# Designing a minibinder against Mu-like prophage protein gpG

A tryptophan near the N terminus of the target, Mu-like prophage protein gpG from Enterobacteriaceae, marks one end of the binding site. A 93-residue minibinder surrounds its ring with side chains from two helices and a loop, and farther along pairs a strand with the target's backbone. All structures and binding effects described here are predicted by computation, and none has been measured.

Target sequence: MGWEDLVKRVEALGKLKTEVGWQDTAKYPDGTPVALVAQTQEYGSPARHIPPRTMVRPTILAEKRAWSDSMGQGVKAVAQGKRSPLQVMQAIGELAAGDVRQAITQINSPVLADSTKASRKRRGLEPNKPLQATGLMLTTCTSIVKEK

Starting binder: DEDEDDFDLDDDDDDEDDDYVAELYAVIDEDGHSTYKARIDSSRLAKRIHKALMKIKKKIKSDMSEEELDKLVDELVDKIKGNMAKKYRNKYQ

Modelled complex:
Amino acid sequence: MGWEDLVKRVEALGKLKTEVGWQDTAKYPDGTPVALVAQTQEYGSPARHIPPRTMVRPTILAEKRAWSDSMGQGVKAVAQGKRSPLQVMQAIGELAAGDVRQAITQINSPVLADSTKASRKRRGLEPNKPLQATGLMLTTCTSIVKEK
Amino acid sequence: DEDEDDFDLDDDDDDEDDDYVAELYAVIDEDGHSTYKARIDSSRLAKRIHKALMKIKKKIKSDMSEEELDKLVDELVDKIKGNMAKKYRNKYQ
């Protein structure tokens, strides 16, 4: 009873992943995918004079151990039958999504270069105040648990 | 001494799905569907714990109480995470 159930729960946990970021349904009013804007900010666009404003990769590097520590506690809880695999992966996803949102806030200050505003205009984005693009990026950054 | 069993449990480091905790990827198609995500995967730790549990079950074919199982899980998780953190530090510096 206890041994077999414990092993099955740990195995089930190993079949799950969580994805943190932007789904294809997240779009600006002009139809531009938020994911595309986030990727462009992460890697930049020399042709469009957009310098990189890396936000997701530094978060992963900085928080990797904290997420791993949370995973260790999650494995213990799953093995002991205190939490389901889904509950554990959802909690880690929300932790990581919060960490990414925090990085977005810190990286996308109001000091945007003029070339960034021009690039958004070329792609049909409004040449608005810098924080409008950041606001939707923050609110649409989510986590989803999936099977591998 | 008794740590030799843990060497046997952790002698294979070829987990294909858990090279790291997170991986960035993006998909943009012709219809404007685009995603940009970090994937956080439980597999590296969970697979190592699962393998350890299966090896121990085969070596020790006796009923364990729930308290013994809980203690075993705590010890395995802590030991395997310690080994993973040591490898991580040595690999980067």
């Amino acid at each position: 009873m206890g041994w077999e159930d414990l092993v099955k729960r740990v195995e089930a946990l190993g079949k799950l992943k969580t994805e943190v970021g932007w789904q294809d349904t997240a779009k600006y009013p002009d139809g531009t995918p938020v994911a595309l804007v986030a990727q462009t900010q992460e890697y930049g666009s020399p042709a469009r004079h957009i310098p990189p404003r890396t936000m997701v990769r530094p978060t992963i590097l900085a928080e990797k151990r904290a997420w791993s520590d949370s995973m260790g506690q999650g494995v213990k809880a799953v093995a002991q039958g205190k939490r389901s695999p889904l509950q554990v992966m959802q909690a880690i996803g929300e932790l990581a999504a919060g960490d990414v949102r925090q990085a977005i806030t810190q990286i996308n200050s109001p000091v945007l270069a003029d070339s960034t505003k021009a690039s958004r205009k070329r792609r049909g984005l409004e040449p608005n105040k810098p924080l409008q693009a950041t606001g939707l990026m923050l609110t649409t950054c989510t986590s989803i648990v999936k099977e591998k | 001494d008794e740590d030799e069993d843990d060497f046997d449990l952790d002698d294979d480091d070829d987990d294909e799905d858990d090279d790291y905790v997170a991986e960035l990827y993006a998909v943009i198609d012709e219809d404007g569907h685009s995603t940009y995500k970090a994937r956080i995967d439980s597999s590296r730790l969970a697979k190592r714990i699962h393998k350890a549990l299966m090896k121990i079950k085969k070596k020790i074919k006796s009923d364990m109480s729930e308290e013994e199982l809980d203690k075993l899980v705590d010890e395995l998780v802590d030991k395997i995470k310690g080994n993973m953190a040591k490898k991580y530090r040595n690999k980067y510096q």

Each trial makes replacements in the binder and is compared with the running best, initially the starting design. Only improvements are carried forward.

## Trial 1: L45P, A46G and L69F

Together, L45P, A46G and L69F are predicted to be very harmful. Originally, L45 in helix 2 rests against target V75, A46 grazes target V10, L13 and G14, and L69 in helix 3 meets target W3 and L6. The variant has no reliable placement on the target. Proline and glycine may destabilize helix 2, and phenylalanine may crowd W3, but their effects cannot be separated.

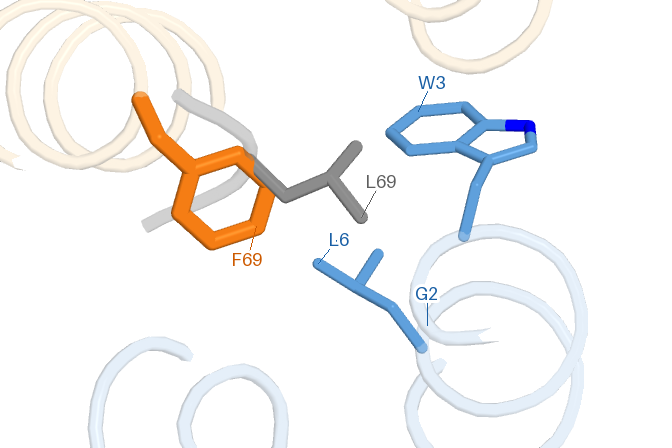
L69F with target G2, W3 and L6, showing the old side chain in gray, the new one in orange and target residues in blue. Only one of the repeated predictions is pictured each time, with dashes for its possible hydrogen bonds; the text goes by what most predictions agree on, which may be fewer bonds.

## Trial 2: D41Y

D41Y is predicted to be harmless, with no gain, so the running best stands. The loop aspartate forms a salt bridge with target K148, whereas tyrosine only brushes target T18. The bridge appears dispensable, as exposed charge pairs often are, though a new contact between binder K47 and target G14 may compensate.

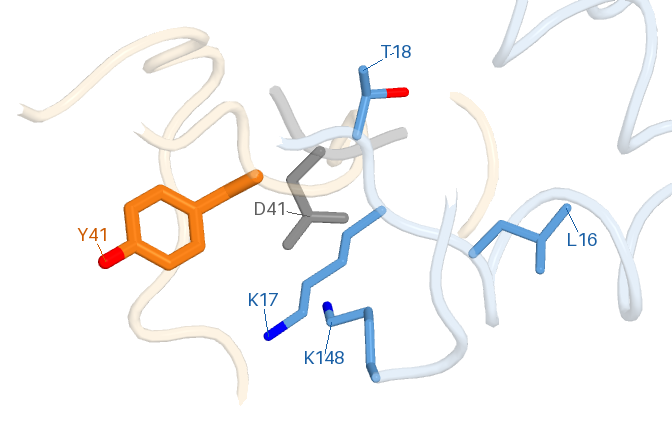
D41Y with target L16, K17, T18 and K148.

## Trial 3: V27L

The predicted effect of V27L is positive, and it enters the running best. Neither valine nor leucine at this strand 1 position keeps a steady contact with the target, so the contacts do not explain the gain. Leucine might improve packing within the binder.

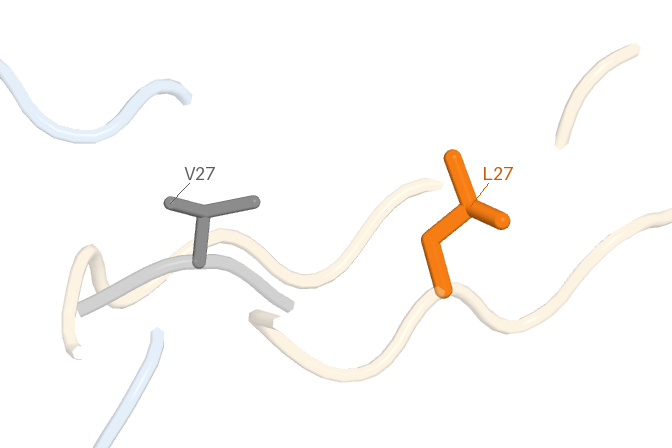
V27L, with the old binder laid onto the new pose and no target residue near enough to draw.

## Trial 4: S42N

S42N is predicted to be harmful. In the loop before helix 2, both side chains hydrogen-bond to the backbone of target L13 and touch target M71. Asparagine adds packing against L13, but binder Y36 and I40 lose their packing against target V56 and T18, respectively. The larger residue may nudge the neighboring strand out of place.

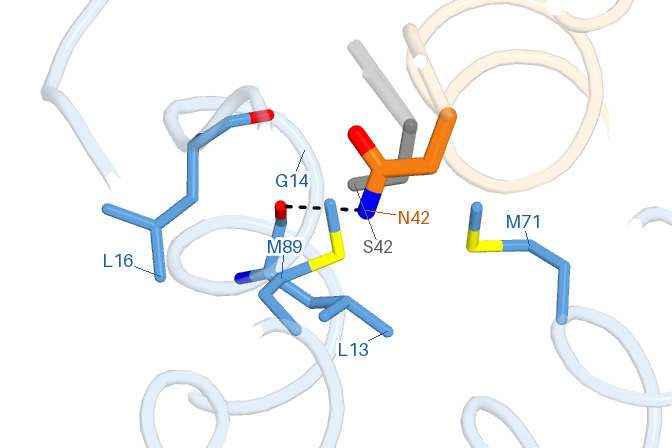
S42N with target L13, G14, L16, M71 and M89.

## Trial 5: K81A

For K81A, the predicted effect is negative. Lysine reaches from helix 3 to hydrogen-bond with the backbone of target S68 and form a salt bridge with target D69. Alanine merely skims target G72, and is probably too short to hold this end of the helix against the target.

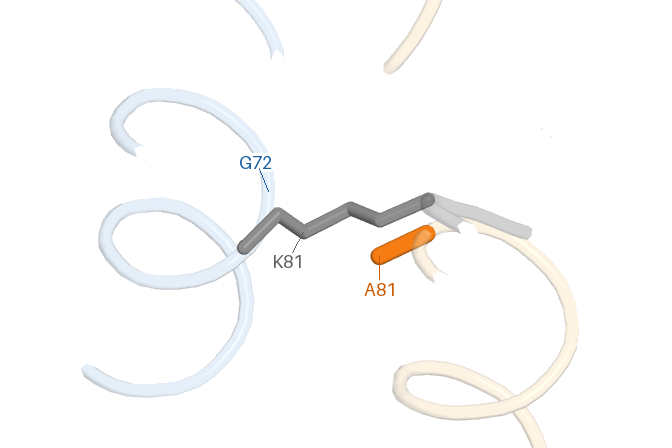
K81A with target G72, the old binder laid onto the new pose.

## Trial 6: A46G, L72F and Y88F

Combining A46G, L72F and Y88F has a strongly negative predicted effect. Beforehand, A46 lightly touches target V10 and G14, L72 in helix 3 lies against target W3, and Y88 in helix 4 has no lasting target contact. Afterward, no dependable complex is predicted. A looser helix 2 or crowding at W3 could contribute, but no replacement is isolated.

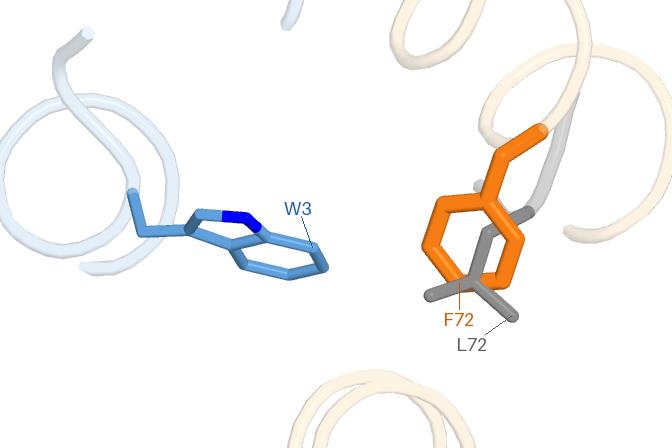
L72F with target W3.

## Trial 7: A46T

A46T is predicted to be helpful and joins V27L in the running best. Where alanine only grazes target V10 and G14, threonine sits against V10, L13 and G14. Its branched side chain seems to fill a small gap between binder helix 2 and the target's first helix.

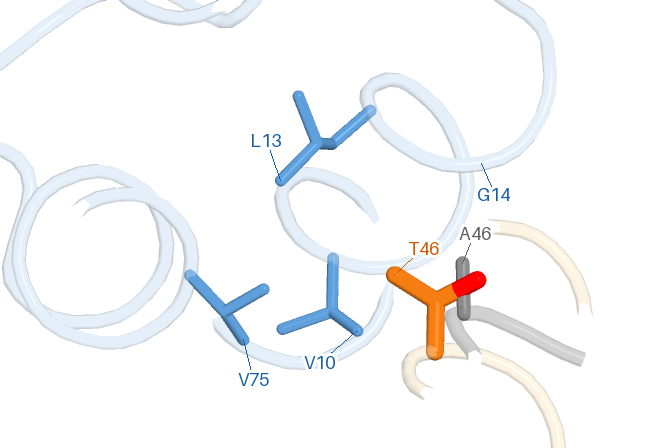
A46T with target V10, L13, G14 and V75.

## Trial 8: I28V, H33F and D78L

The set I28V, H33F and D78L is predicted to be very harmful. In strand 1, residue 28 loses a faint contact with target Q39. Loop residue 33 trades a hydrogen bond to target D24 for packing against L36 and Q39. In helix 3, residue 78 loses its salt bridge to target K76, although binder D74 forms one instead. The lost polar pairings may matter, but the blame cannot be assigned.

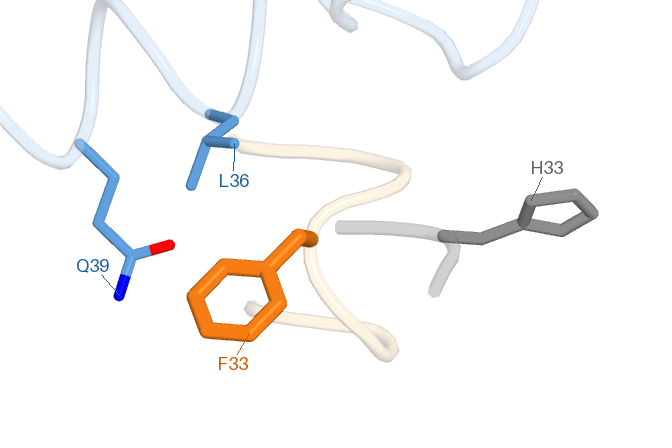
H33F with target L36 and Q39, the old binder laid onto the new pose.

## Trial 9: M64T

M64T has a strongly negative predicted effect. From the loop between helices 2 and 3, methionine reaches target W3. Threonine does not, and binder L72 also loses contact with the ring. A long, flexible, nonpolar side chain plausibly covers tryptophan better than a short, polar one.

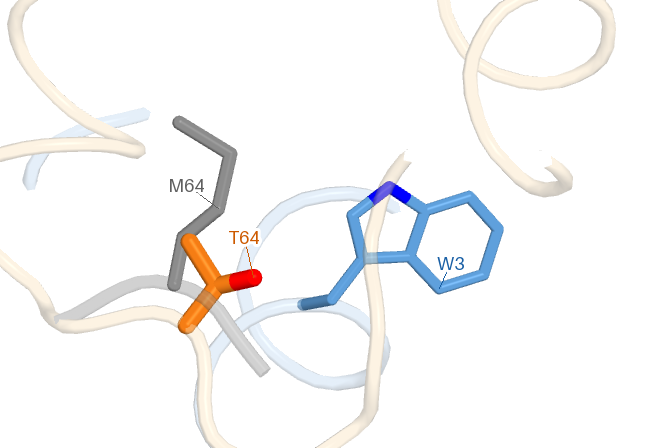
M64T with target W3.

## Trial 10: L69A

The replacement L69A is predicted to be very harmful. Leucine presses against target W3, while alanine makes only glancing contact with target M1 and L6. Shortening the side chain probably leaves a hollow in the hydrophobic cluster around the ring.

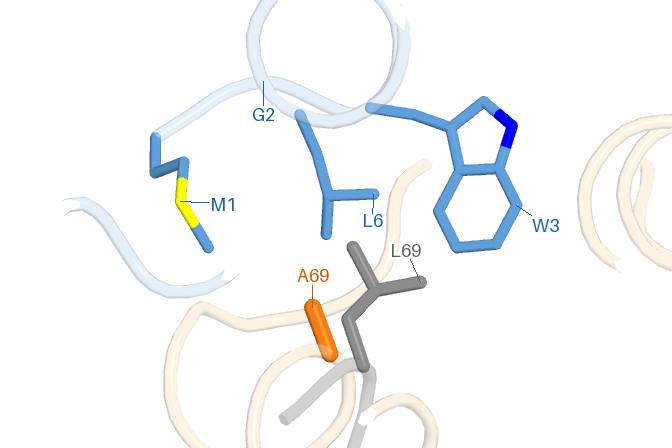
L69A with target M1, G2, W3 and L6.

## Trial 11: V73Q

With V73Q, the predicted effect is strongly negative. Valine in helix 3 nestles among target L6, K76 and A79, whereas the glutamine variant cannot be placed with confidence. A longer side chain ending in an amide likely fits poorly in this largely nonpolar space.

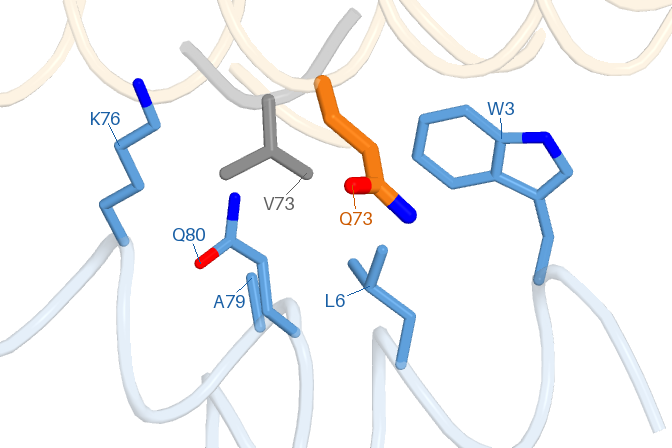
V73Q with target W3, L6, K76, A79 and Q80.

## Trial 12: Y20P, V21L and K81M

As a group, Y20P, V21L and K81M are predicted to be harmless but no better, and are not kept. Residue 20 in helix 1 loses contact with target S68 and M71, while loop residue 21 shifts from target K64 to S68. Methionine at 81 gives up lysine's hydrogen bonds and salt bridge yet lies against target S68 and G72, hinting that reach matters more than charge, though the other replacements could be compensating.

Binder M64, L69 and L72 also lose their packing against target W3, so lost ring contacts alone may not explain trials 9 and 10.

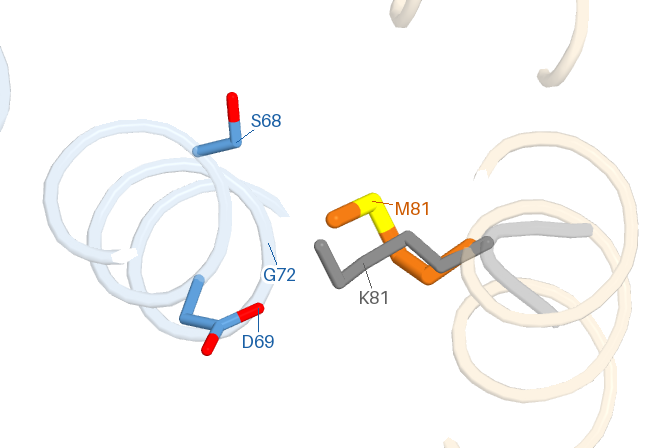
K81M with target S68, D69 and G72.

## Trial 13: Y20P

On its own, Y20P has a neutral predicted effect, leaving the running best unchanged. Tyrosine leans on target S68 and M71, while proline scarcely reaches S68. The aromatic contact apparently contributes little.

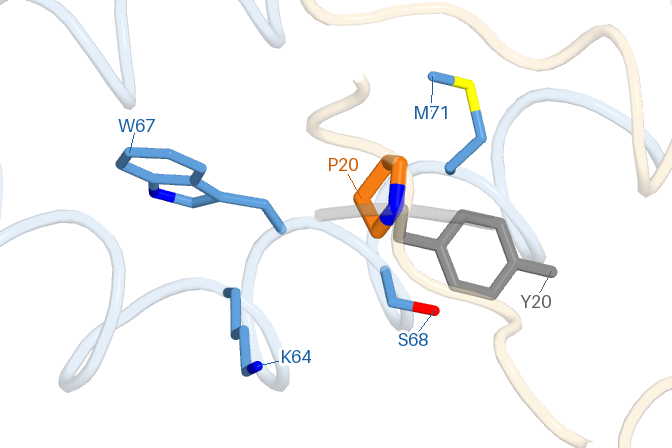
Y20P with target K64, W67, S68 and M71.

## Trial 14: M64N

M64N is predicted to be very harmful. Methionine contacts target W3, but with asparagine the binder finds no convincing position. As with threonine, a shorter polar residue seems unable to support the hydrophobic cluster, or perhaps the binder's own loop.

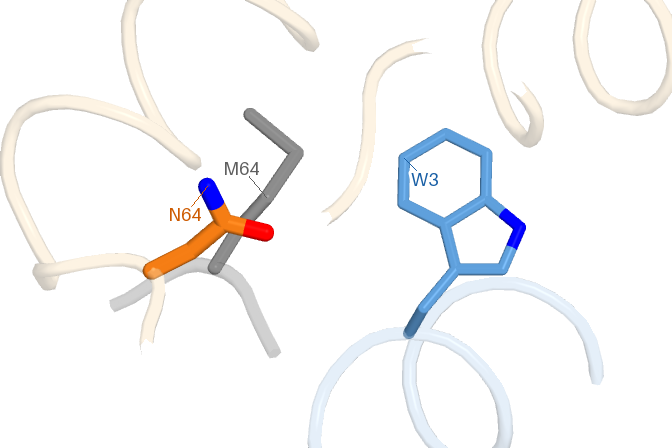
M64N with target W3.

## Trial 15: A26N

The predicted effect of A26N is neutral, and alanine stays. This loop residue just brushes target Q39, and asparagine makes no persistent contact, suggesting that little is at stake here.

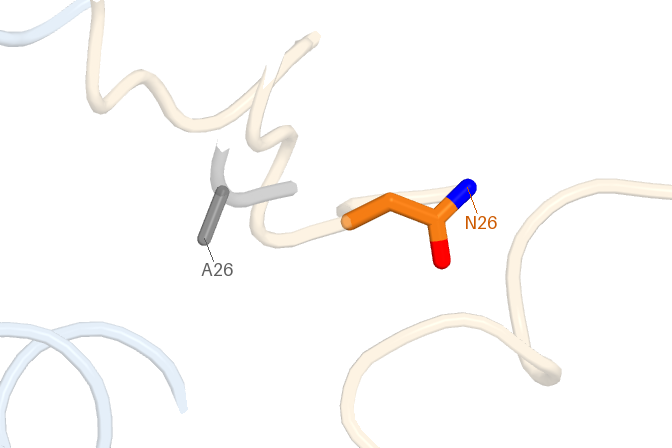
A26N, with the old binder laid onto the new pose and no target residue near enough to draw.

## Trial 16: V21A, A38I and H50V

Made together, V21A, A38I and H50V are predicted to be helpful, and all enter the running best. Residue 21 lets go of target K64. In strand 2, residue 38 keeps its backbone hydrogen bond with target V20, and isoleucine adds packing against target V56, I60 and W67. In helix 2, residue 50 exchanges a hydrogen bond to target E11 for nonpolar contact with V7 and V10. Better coverage of hydrophobic surface is a reasonable explanation, though no single replacement can take the credit.

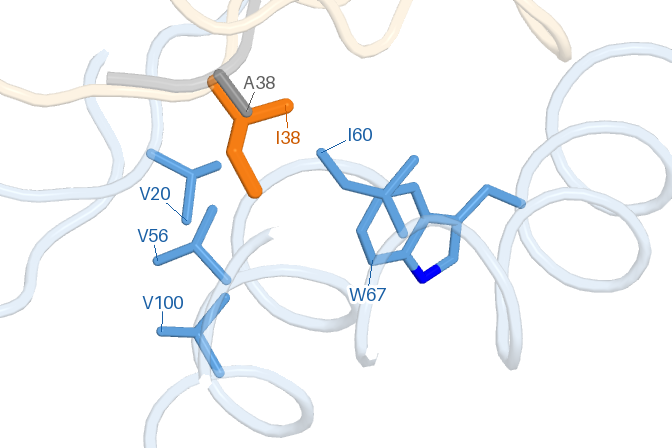
A38I with target V20, V56, I60, W67 and V100.

## The final design

The overall best carries V21A, V27L, A38I, A46T and H50V. Their combined predicted effect relative to the start is strongly positive, and the interface is modelled with confidence.

Final binder: DEDEDDFDLDDDDDDEDDDYAAELYALIDEDGHSTYKIRIDSSRLTKRIVKALMKIKKKIKSDMSEEELDKLVDELVDKIKGNMAKKYRNKYQ

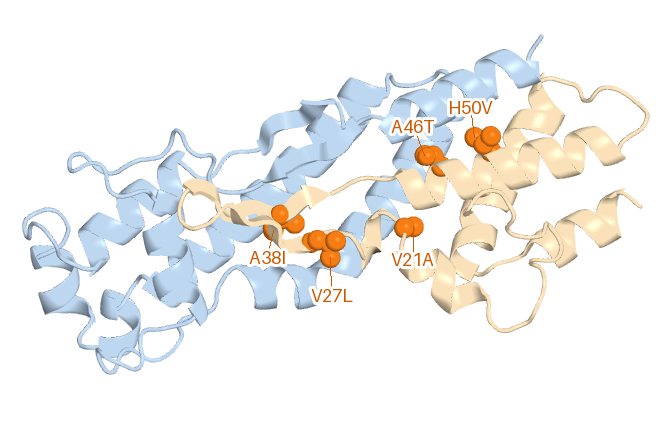
The whole final complex, with the target pale blue, the binder pale orange and side chains that differ from the start as orange spheres.

## What this target wants from a binder

Around target W3 and L6, the predictions favor a nonpolar enclosure that includes binder M64, L69, L72 and V73. They disfavor short polar residues at 64, alanine at 69 and glutamine at 73. Farther along the same target helix, they favor compact branched side chains: threonine at binder position 46 and, on evidence from a combined trial, valine at 50.

Binder Y36, I38 and I40 pair with the backbone of target W22, V20 and T18 while their side chains cover hydrophobic surface. Nearby, serine is preferred to asparagine at binder position 42. Position 81 appears to need a side chain long enough to reach target S68, and leucine is favored at 27 despite making no steady target contact.

Glycine or proline in helix 2 and phenylalanine at binder positions 69 or 72 also deserve caution, although their predicted harm is seen only in combinations.